The target is a HicB family protein, possibly one domain of it; HicB proteins are best known as the antitoxin halves of bacterial toxin-antitoxin pairs. The binder is a small helical protein of 84 residues. Every structure and every outcome described here is computed, resting on how a structure prediction model judges the interface, and nothing has been measured.

Target sequence: MRDTAAVIHRNGQGSPDYVIVLTFEFSQESNQWVGLCLELGTSTFGDTLEQTRLELQEAVELQLNEVERLGYIEDYLAENHVRAVPIDAVTTSGFAVAGDIR
Starting binder: MSEKDRENLIAIRDLLYNYVVLGKPISIEGLEEAVSRLNAMPKKFKPPYELVHGTLDEKLDENDELTRKFAKYALKSVIYNLRQ

A model of the two together, with the target as the first chain:
């Protein structure tokens, strides 16, 4: 099962900068759920789909925030082929495109 | 994955398992070795490991909640990759 995740970045300097769109894939293995972020390679597992989703979200947030704190965020996103969409471009399109529910 | 990559993942798992799963103390040397082995892995195995690398550039503290979360995350990623 695949979900689209929108992650909103705010610059610690007080202005929102961009949104990135990631793909989370969930599958059931040996009575556990496995979660994978396809773009970043982040993976985890848990007892339920909901718990696995929350844990994957936390892991991705922690990773992105630490990479940014260390000053690598632009290179990291480019290396993993992740596009950043400016916040204004998202909000000025009229309707926000909801992530795919699959 | 290569036999060397698998052996390295196993070593990381063993270093982190007692700390993350069993709640036992881990030495600074053990954390440093785990991070060093993580950073030696091919890029496709690395995504969660940059968090731990960044933490080590400043300091390590086995009682720090952020360190525990990164270790938990790294361990789960290692276990996932060993299952593949």
């Amino acid at each position: 099962m695949r979900d689209t995740a929108a992650v909103i970045h705010r610059n610690g300097q007080g202005s929102p900068d961009y949104v990135i769109v990631l793909t989370f894939e969930f599958s059931q293995e040996s009575n556990q759920w496995v979660g994978l972020c396809l773009e970043l390679g982040t993976s985890t597992f848990g007892d339920t789909l909901e718990q696995t989703r929350l844990e994957l979200q936390e892991a991705v947030e922690l990773q992105l925030n630490e990479v940014e704190r260390l000053g690598y965020i632009e290179d990291y996103l480019a290396e993993n082929h992740v596009r950043a969409v400016p916040i204004d471009a998202v909000t000025t399109s009229g309707f926000a495109v909801a992530g795919d529910i699959r | 994955m290569s036999e060397k990559d698998r052996e390295n993942l196993i070593a990381i798992r063993d270093l982190l398992y007692n700390y993350v799963v069993l709640g036992k103390p881990i030495s600074i040397e053990g954390l440093e070795e785990a991070v060093s082995r993580l950073n030696a892995m091919p890029k496709k195995f690395k995504p969660p490991y940059e968090l731990v690398h960044g933490t080590l550039d400043e300091k390590l503290d086995e009682n720090d909640e952020l360190t525990r979360k990164f270790a938990k995350y790294a361990l789960k990623s290692v276990i996932y990759n060993l299952r593949q």

The starting design is predicted to lay its third and fourth helices against a patch built from target helices and strands. Helix 4 supplies most of the contacts. Near its start, binder Lys69 pairs with target Glu58, and Phe70 packs on Leu62 and Glu66. Farther along, Lys72 forms a salt bridge with Glu55 and Tyr73 packs on Ala59. Lys76 does three things at once: it packs on Thr44 and Phe45, hydrogen-bonds to the backbone of Phe45, and pairs with Glu55. Beyond it, Ser77 hydrogen-bonds to Ser43, Ile79 packs on Phe45, Tyr80 rests on Val34 and Ser43, and Arg83 hydrogen-bonds to Gln32. Helix 3 adds Glu58, which pairs with target Arg69, and a loop adds Lys43, which pairs with target Glu79. Both chains have a Glu58, so the owner is always named below.

The first round makes three changes together, E58A + Y73W + I79L, and computed binding goes down by a large margin. In the incumbent, binder Glu58 pairs with target Arg69, Tyr73 packs on Ala59, and Ile79 packs on Phe45. The model gives the triple variant no placement it trusts, so the new contacts cannot be read. Losing the charge that faces Arg69 may contribute, but the three changes cannot be separated. The starting design remains the incumbent.

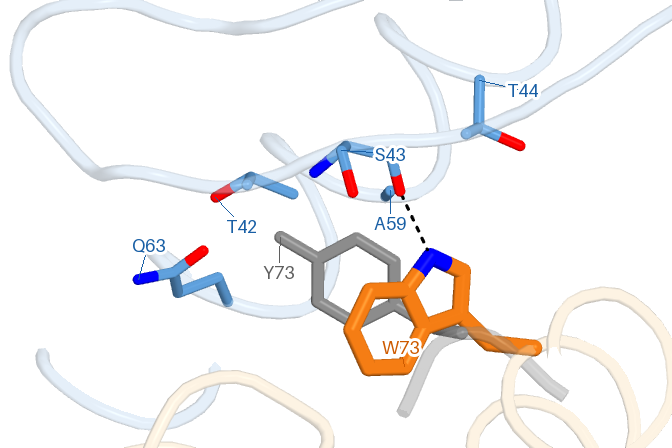
Y73W on binder helix 4, with the old side chain in gray, the new one in orange and target residues, including Ala59 and Gln63, in blue. These views use one predicted model apiece and draw its polar contacts as dashes; the discussion ignores those that don't recur across predictions.

The second round trims a side chain on helix 3 with L51A, and predicted binding is essentially unchanged. Leu51 makes only slight contact with target Gln63 and Val67. Ala51 packs on Val67 and Tyr76 instead. The small alanine probably costs little because the leucine was contributing little here. The incumbent stays.

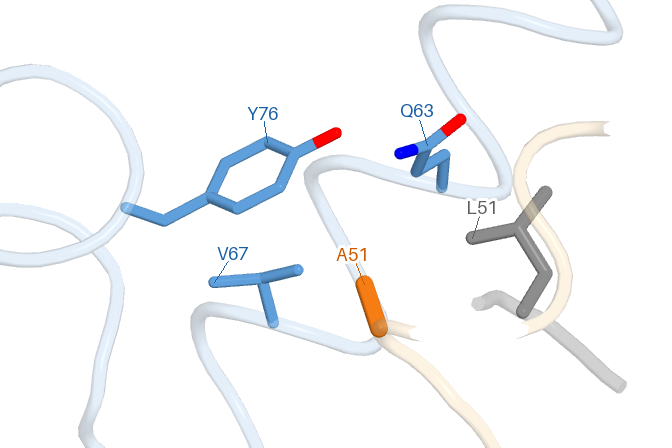
L51A, with the old binder laid onto the new pose, near target Gln63, Val67 and Tyr76.

K76R, the next change, swaps one positive side chain for another in the middle of helix 4, and it is a far poorer predicted binder. Lys76 holds Phe45 and Glu55 together in the incumbent; with Arg76 the predicted arrangement is no longer reliable. Since the charge is kept, charge alone does not seem to be enough, and arginine's bulkier head group may fit this spot badly. The change is dropped.

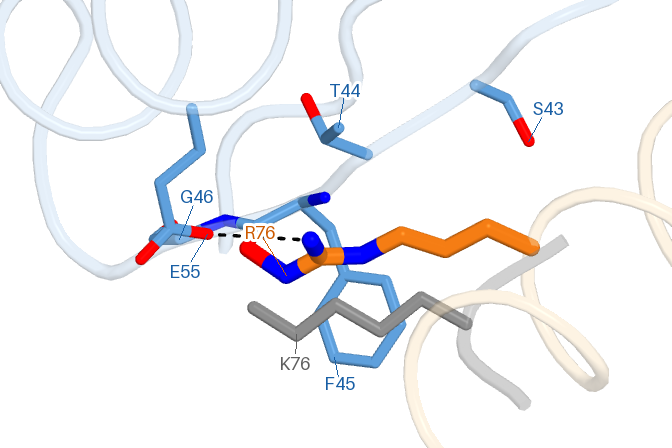
K76R beside target Ser43, Thr44, Phe45, Gly46 and Glu55.

In the fourth round F70W enlarges an aromatic side chain near the start of helix 4, with a large predicted loss. Phe70 packs on target Leu62 and Glu66, and the tryptophan variant has no dependable pose to compare with that. Both residues are aromatic, so the added size is the likelier problem. The incumbent is still the starting design.

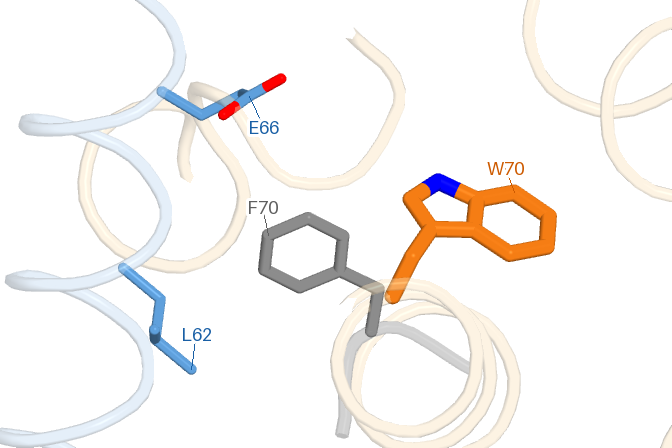
F70W, with the variant laid onto the earlier design's pose, near target Leu62 and Glu66.

N81Q lengthens a polar side chain near the end of helix 4, and this variant is predicted to bind more tightly, by a clear margin. Neither Asn81 nor Gln81 keeps a steady contact with the target. Elsewhere, Lys69 now also packs on target Glu58 and Tyr73 on Leu62, but nothing in the contacts shows how residue 81 would cause this. The gain is therefore unexplained. N81Q is carried forward as the new incumbent.

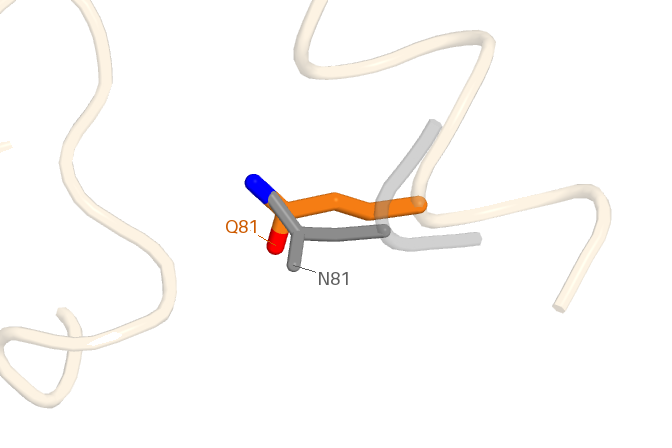
N81Q on helix 4, where no target residue is close enough to be drawn.

The sixth round returns to position 76 with K76A, and computed binding goes down plainly. Lys76 loses both its hydrogen bond to the Phe45 backbone and its salt bridge with Glu55; Ala76 merely packs on Ser43, Thr44 and Phe45. Lys72 gains packing on Phe45, and Arg83 gains packing and a salt bridge with Glu29, while Tyr73 loses its contacts with target Glu55 and Glu58. The missing positive charge probably outweighs what is gained. The incumbent keeps its lysine.

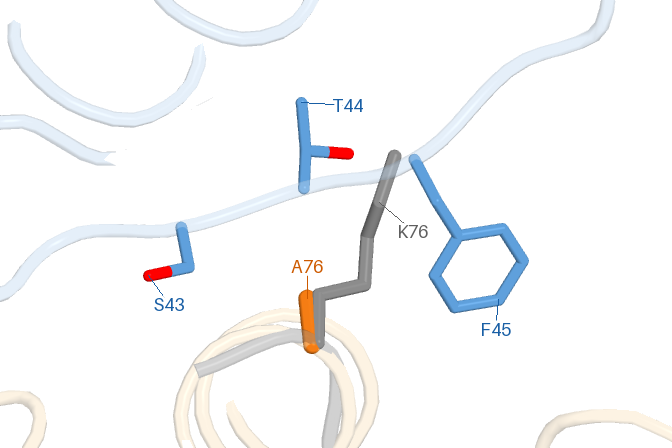
K76A, with the old binder laid onto the new pose, near target Ser43, Thr44 and Phe45.

With R83H, close to the end of helix 4, the variant is predicted to bind more weakly, a plain step down. Arg83 hydrogen-bonds to target Gln32, whereas His83 holds no steady contact. Histidine is shorter, which may leave it unable to reach. A new hydrogen bond from the backbone of binder Gly54 to target Arg69 does not make up the difference. The change is not kept.

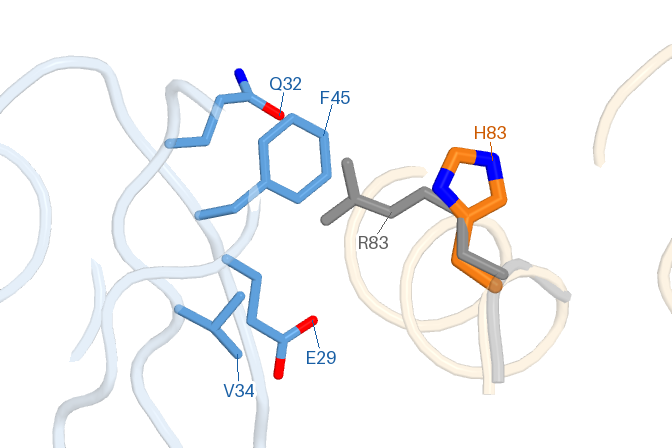
R83H near target Glu29, Gln32, Val34 and Phe45.

Round eight combines P48R + K72V + K76A, and the predicted loss is large. Pro48 touches Gln63 only lightly in the incumbent, while Lys72 and Lys76 both pair with target Glu55. The variant's pose is too uncertain to interpret. Two positive charges facing Glu55 disappear together, a reasonable suspect, although the share of each change is unknown. The incumbent stands.

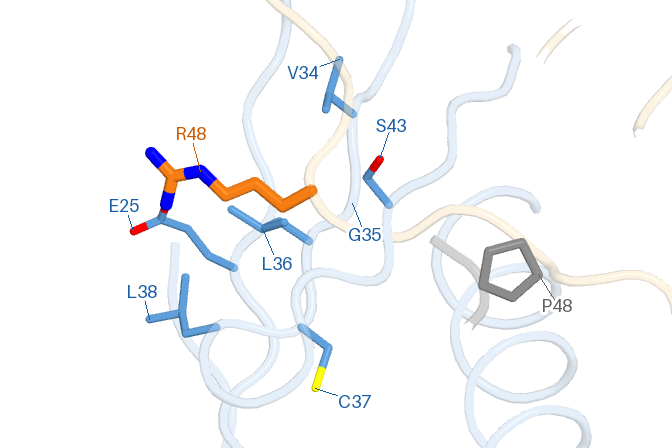
P48R, with the variant laid onto the earlier design's pose, near target residues including Val34, Leu36 and Ser43.

K76L tests a greasy side chain of fair size at position 76, and it proves a much poorer predicted binder. Lysine's hydrogen bond to the Phe45 backbone and its salt bridge with Glu55 are beyond leucine's chemistry, and the model finds no convincing pose for the variant. Bulk without charge does not appear to suit a place beside an acidic residue. Lys76 remains.

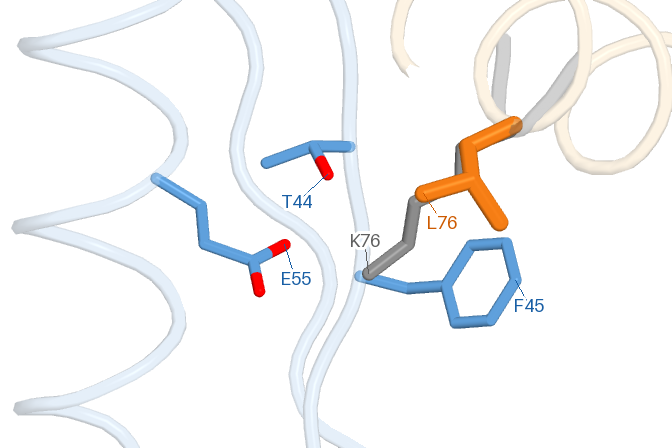
K76L, with the variant laid onto the earlier design's pose, near target Thr44, Phe45 and Glu55.

One turn earlier on the helix, K72N replaces a charged side chain with a neutral, shorter one, and there is a plain predicted loss. Lys72 forms a salt bridge with target Glu55; Asn72 has no lasting contact. The loss of that charge pairing is the simplest explanation. The incumbent is unchanged.

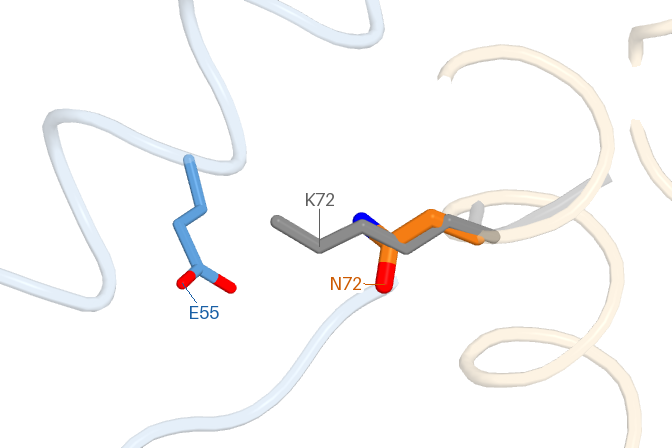
K72N near target Glu55.

The eleventh round joins E50H + E58D + K76V, and computed binding falls sharply. In the incumbent Glu50 packs on Gln63, binder Glu58 pairs with Arg69, and Lys76 engages Phe45 and Glu55. No trustworthy pose emerges for the variant. Valine cannot replace lysine's charge, which may matter most, but the changes arrive together and the blame cannot be assigned. None is retained.

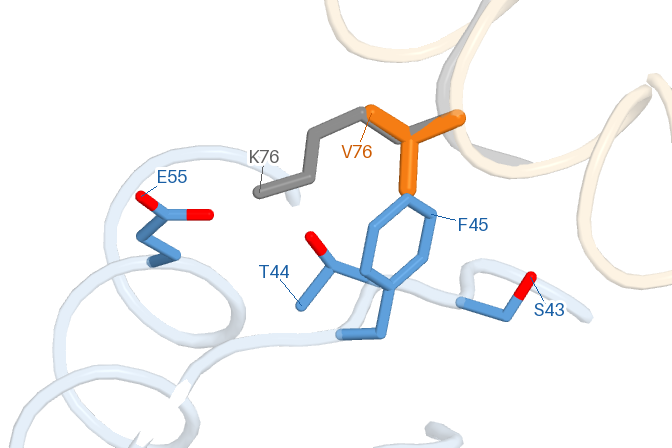
K76V, with the variant laid onto the earlier design's pose, near target Ser43, Thr44, Phe45 and Glu55.

E50R reverses a charge on helix 3 and leaves computed binding about level. Glu50 packs on target Gln63, while Arg50 only grazes Leu70. One modest contact is exchanged for a weaker one, so the interface seems not to depend much on this side chain in the present incumbent, which is kept.

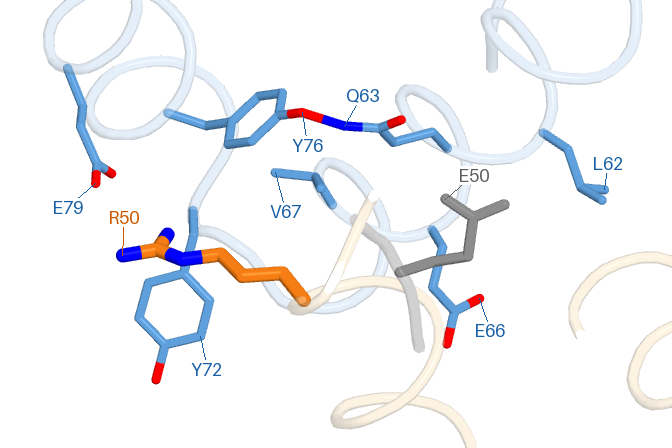
E50R near target residues including Gln63, Glu66, Val67 and Tyr76.

Y73K exchanges an aromatic side chain for a positive one, and a large predicted gain follows. Tyr73 packs on Glu55, Glu58, Ala59 and Leu62 and hydrogen-bonds to target Glu58. Lys73 forms salt bridges with both glutamates and still packs on Glu58, Ala59 and Leu62. The pose also shifts: binder Asp61 now pairs with Arg69 and Arg83 packs on Phe45, while Lys69 loses its contacts with Glu58 and Leu62 and Asp57 comes near the like-charged Glu66. A positive charge between two acidic residues plausibly helps, though the shift may matter as well. The variant becomes the incumbent, with Lys73 and Gln81.

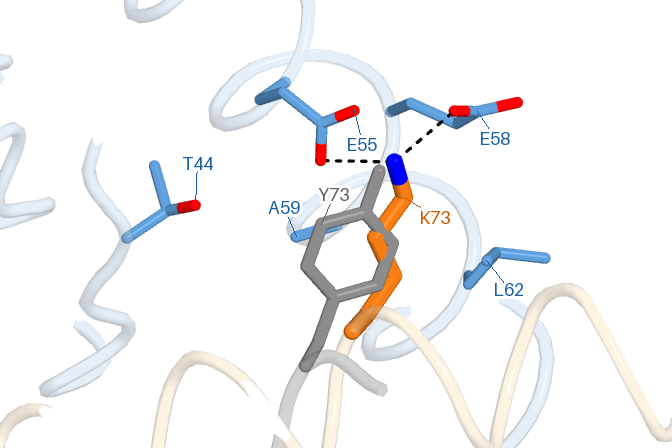
Y73K near target Thr44, Glu55, Glu58, Ala59 and Leu62.

Round fourteen makes P48E + H53R + K73Y, the last of which restores the tyrosine, and the trio is a better predicted binder by a clear margin. Glu48 gives up Pro48's packing on Thr42 and Gln63. Arg53 packs on Leu70 as His53 did. Tyr73 regains its hydrogen bond to target Glu58 and its packing on Glu55, at the cost of lysine's two salt bridges. Nearby, Lys46 packs on Tyr76, Pro47 packs on Thr42, and Glu50 hydrogen-bonds to Gln63 while losing its packing on Glu66. These helix 3 contacts may offset what is lost, but no single change can be credited. All three are carried forward.

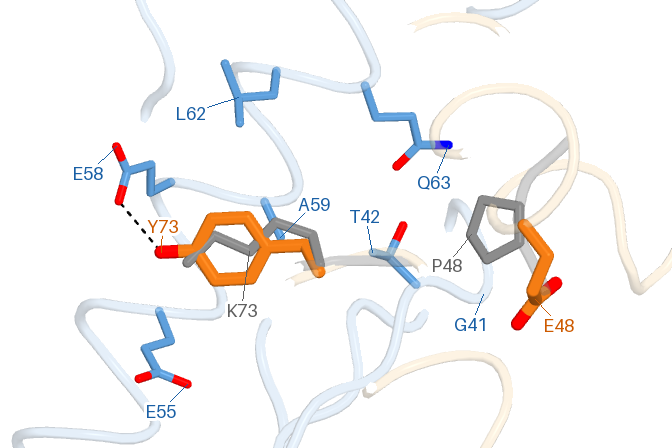
K73Y and P48E near target residues including Thr42, Glu55, Glu58 and Gln63.

E58S + F70E + K76Y comes next, and it is predicted to bind far more weakly. Ser58 has no steady contact in place of the salt bridge with Arg69. Glu70 still packs on Leu62 but no longer on Glu66, and Tyr76 packs on Thr44 and Phe45 without reaching Glu55. Lys72 picks up a salt bridge with Glu55, yet the helix 3 contacts of Lys46, Pro47 and Glu50 gained in the previous round vanish. Lost charge pairing is a likely factor, with the three contributions inseparable. The incumbent holds.

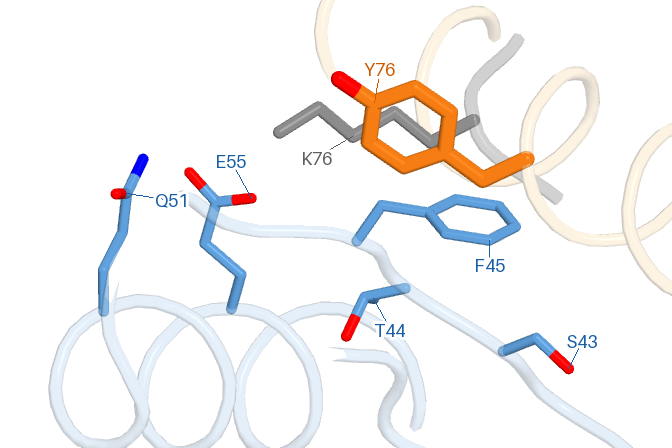
K76Y near target Ser43, Thr44, Phe45, Gln51 and Glu55.

P47V, at the start of helix 3, brings a large predicted loss. Pro47 packs on target Gly41 and Thr42; the pose with Val47 is not dependable. Both side chains are nonpolar, so polarity does not account for the drop; proline's stiffer backbone may matter, but the contacts do not settle it. Pro47 stays.

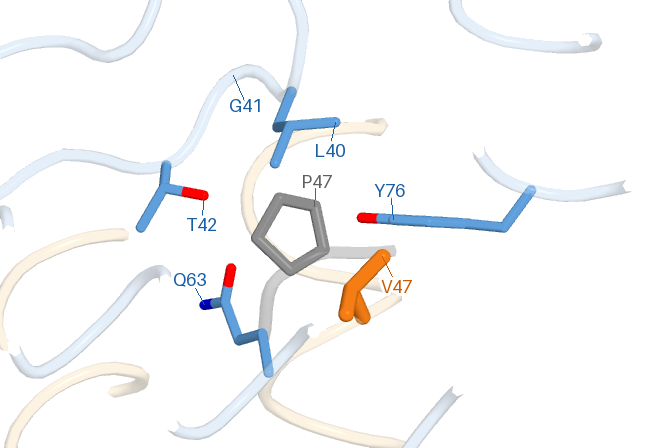
P47V near target Leu40, Gly41, Thr42, Gln63 and Tyr76.

The best design overall is therefore the one from the fourteenth round, which differs from the start by P48E + H53R + N81Q and is predicted to bind far more tightly than it.

Final binder: MSEKDRENLIAIRDLLYNYVVLGKPISIEGLEEAVSRLNAMPKKFKPEYELVRGTLDEKLDENDELTRKFAKYALKSVIYQLRQ

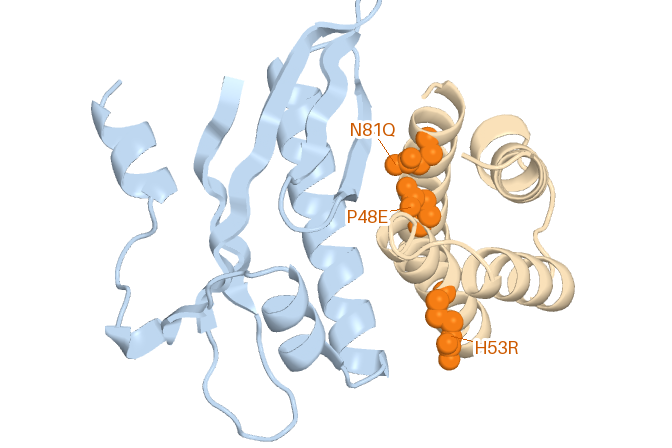
The whole final complex, with the target in pale blue, the binder in pale orange and the side chains that differ from the start as orange spheres.

For this target, the predictions favor a binder whose fourth helix carries positive charge to Glu55 and a fitted aromatic to Leu62. Position 76 is the most demanding: lysine outperforms arginine, alanine and leucine in single changes, and the combinations with valine or tyrosine also fare badly. Position 72 favors lysine over asparagine, and position 83 favors arginine over histidine. Position 70 favors phenylalanine over the larger tryptophan; glutamate there is tested only in company. Position 73 can be lysine or tyrosine, since each appears in an improved design, and which is better alone in the final setting remains open.

On helix 3, proline at 47 is favored over valine, and an acidic residue at binder position 58 looks sensible opposite Arg69, although it is changed only alongside others. Positions 50 and 51 tolerate substitution in the settings tested, but Glu50 makes more contacts in the final design, so that freedom may not carry over. The benefits of Glu48 and Arg53 are not separated, and that of Gln81 has no visible cause. What the predictions advise against is removing positive charge near Glu55, or assuming that a similar but bulkier side chain will fit.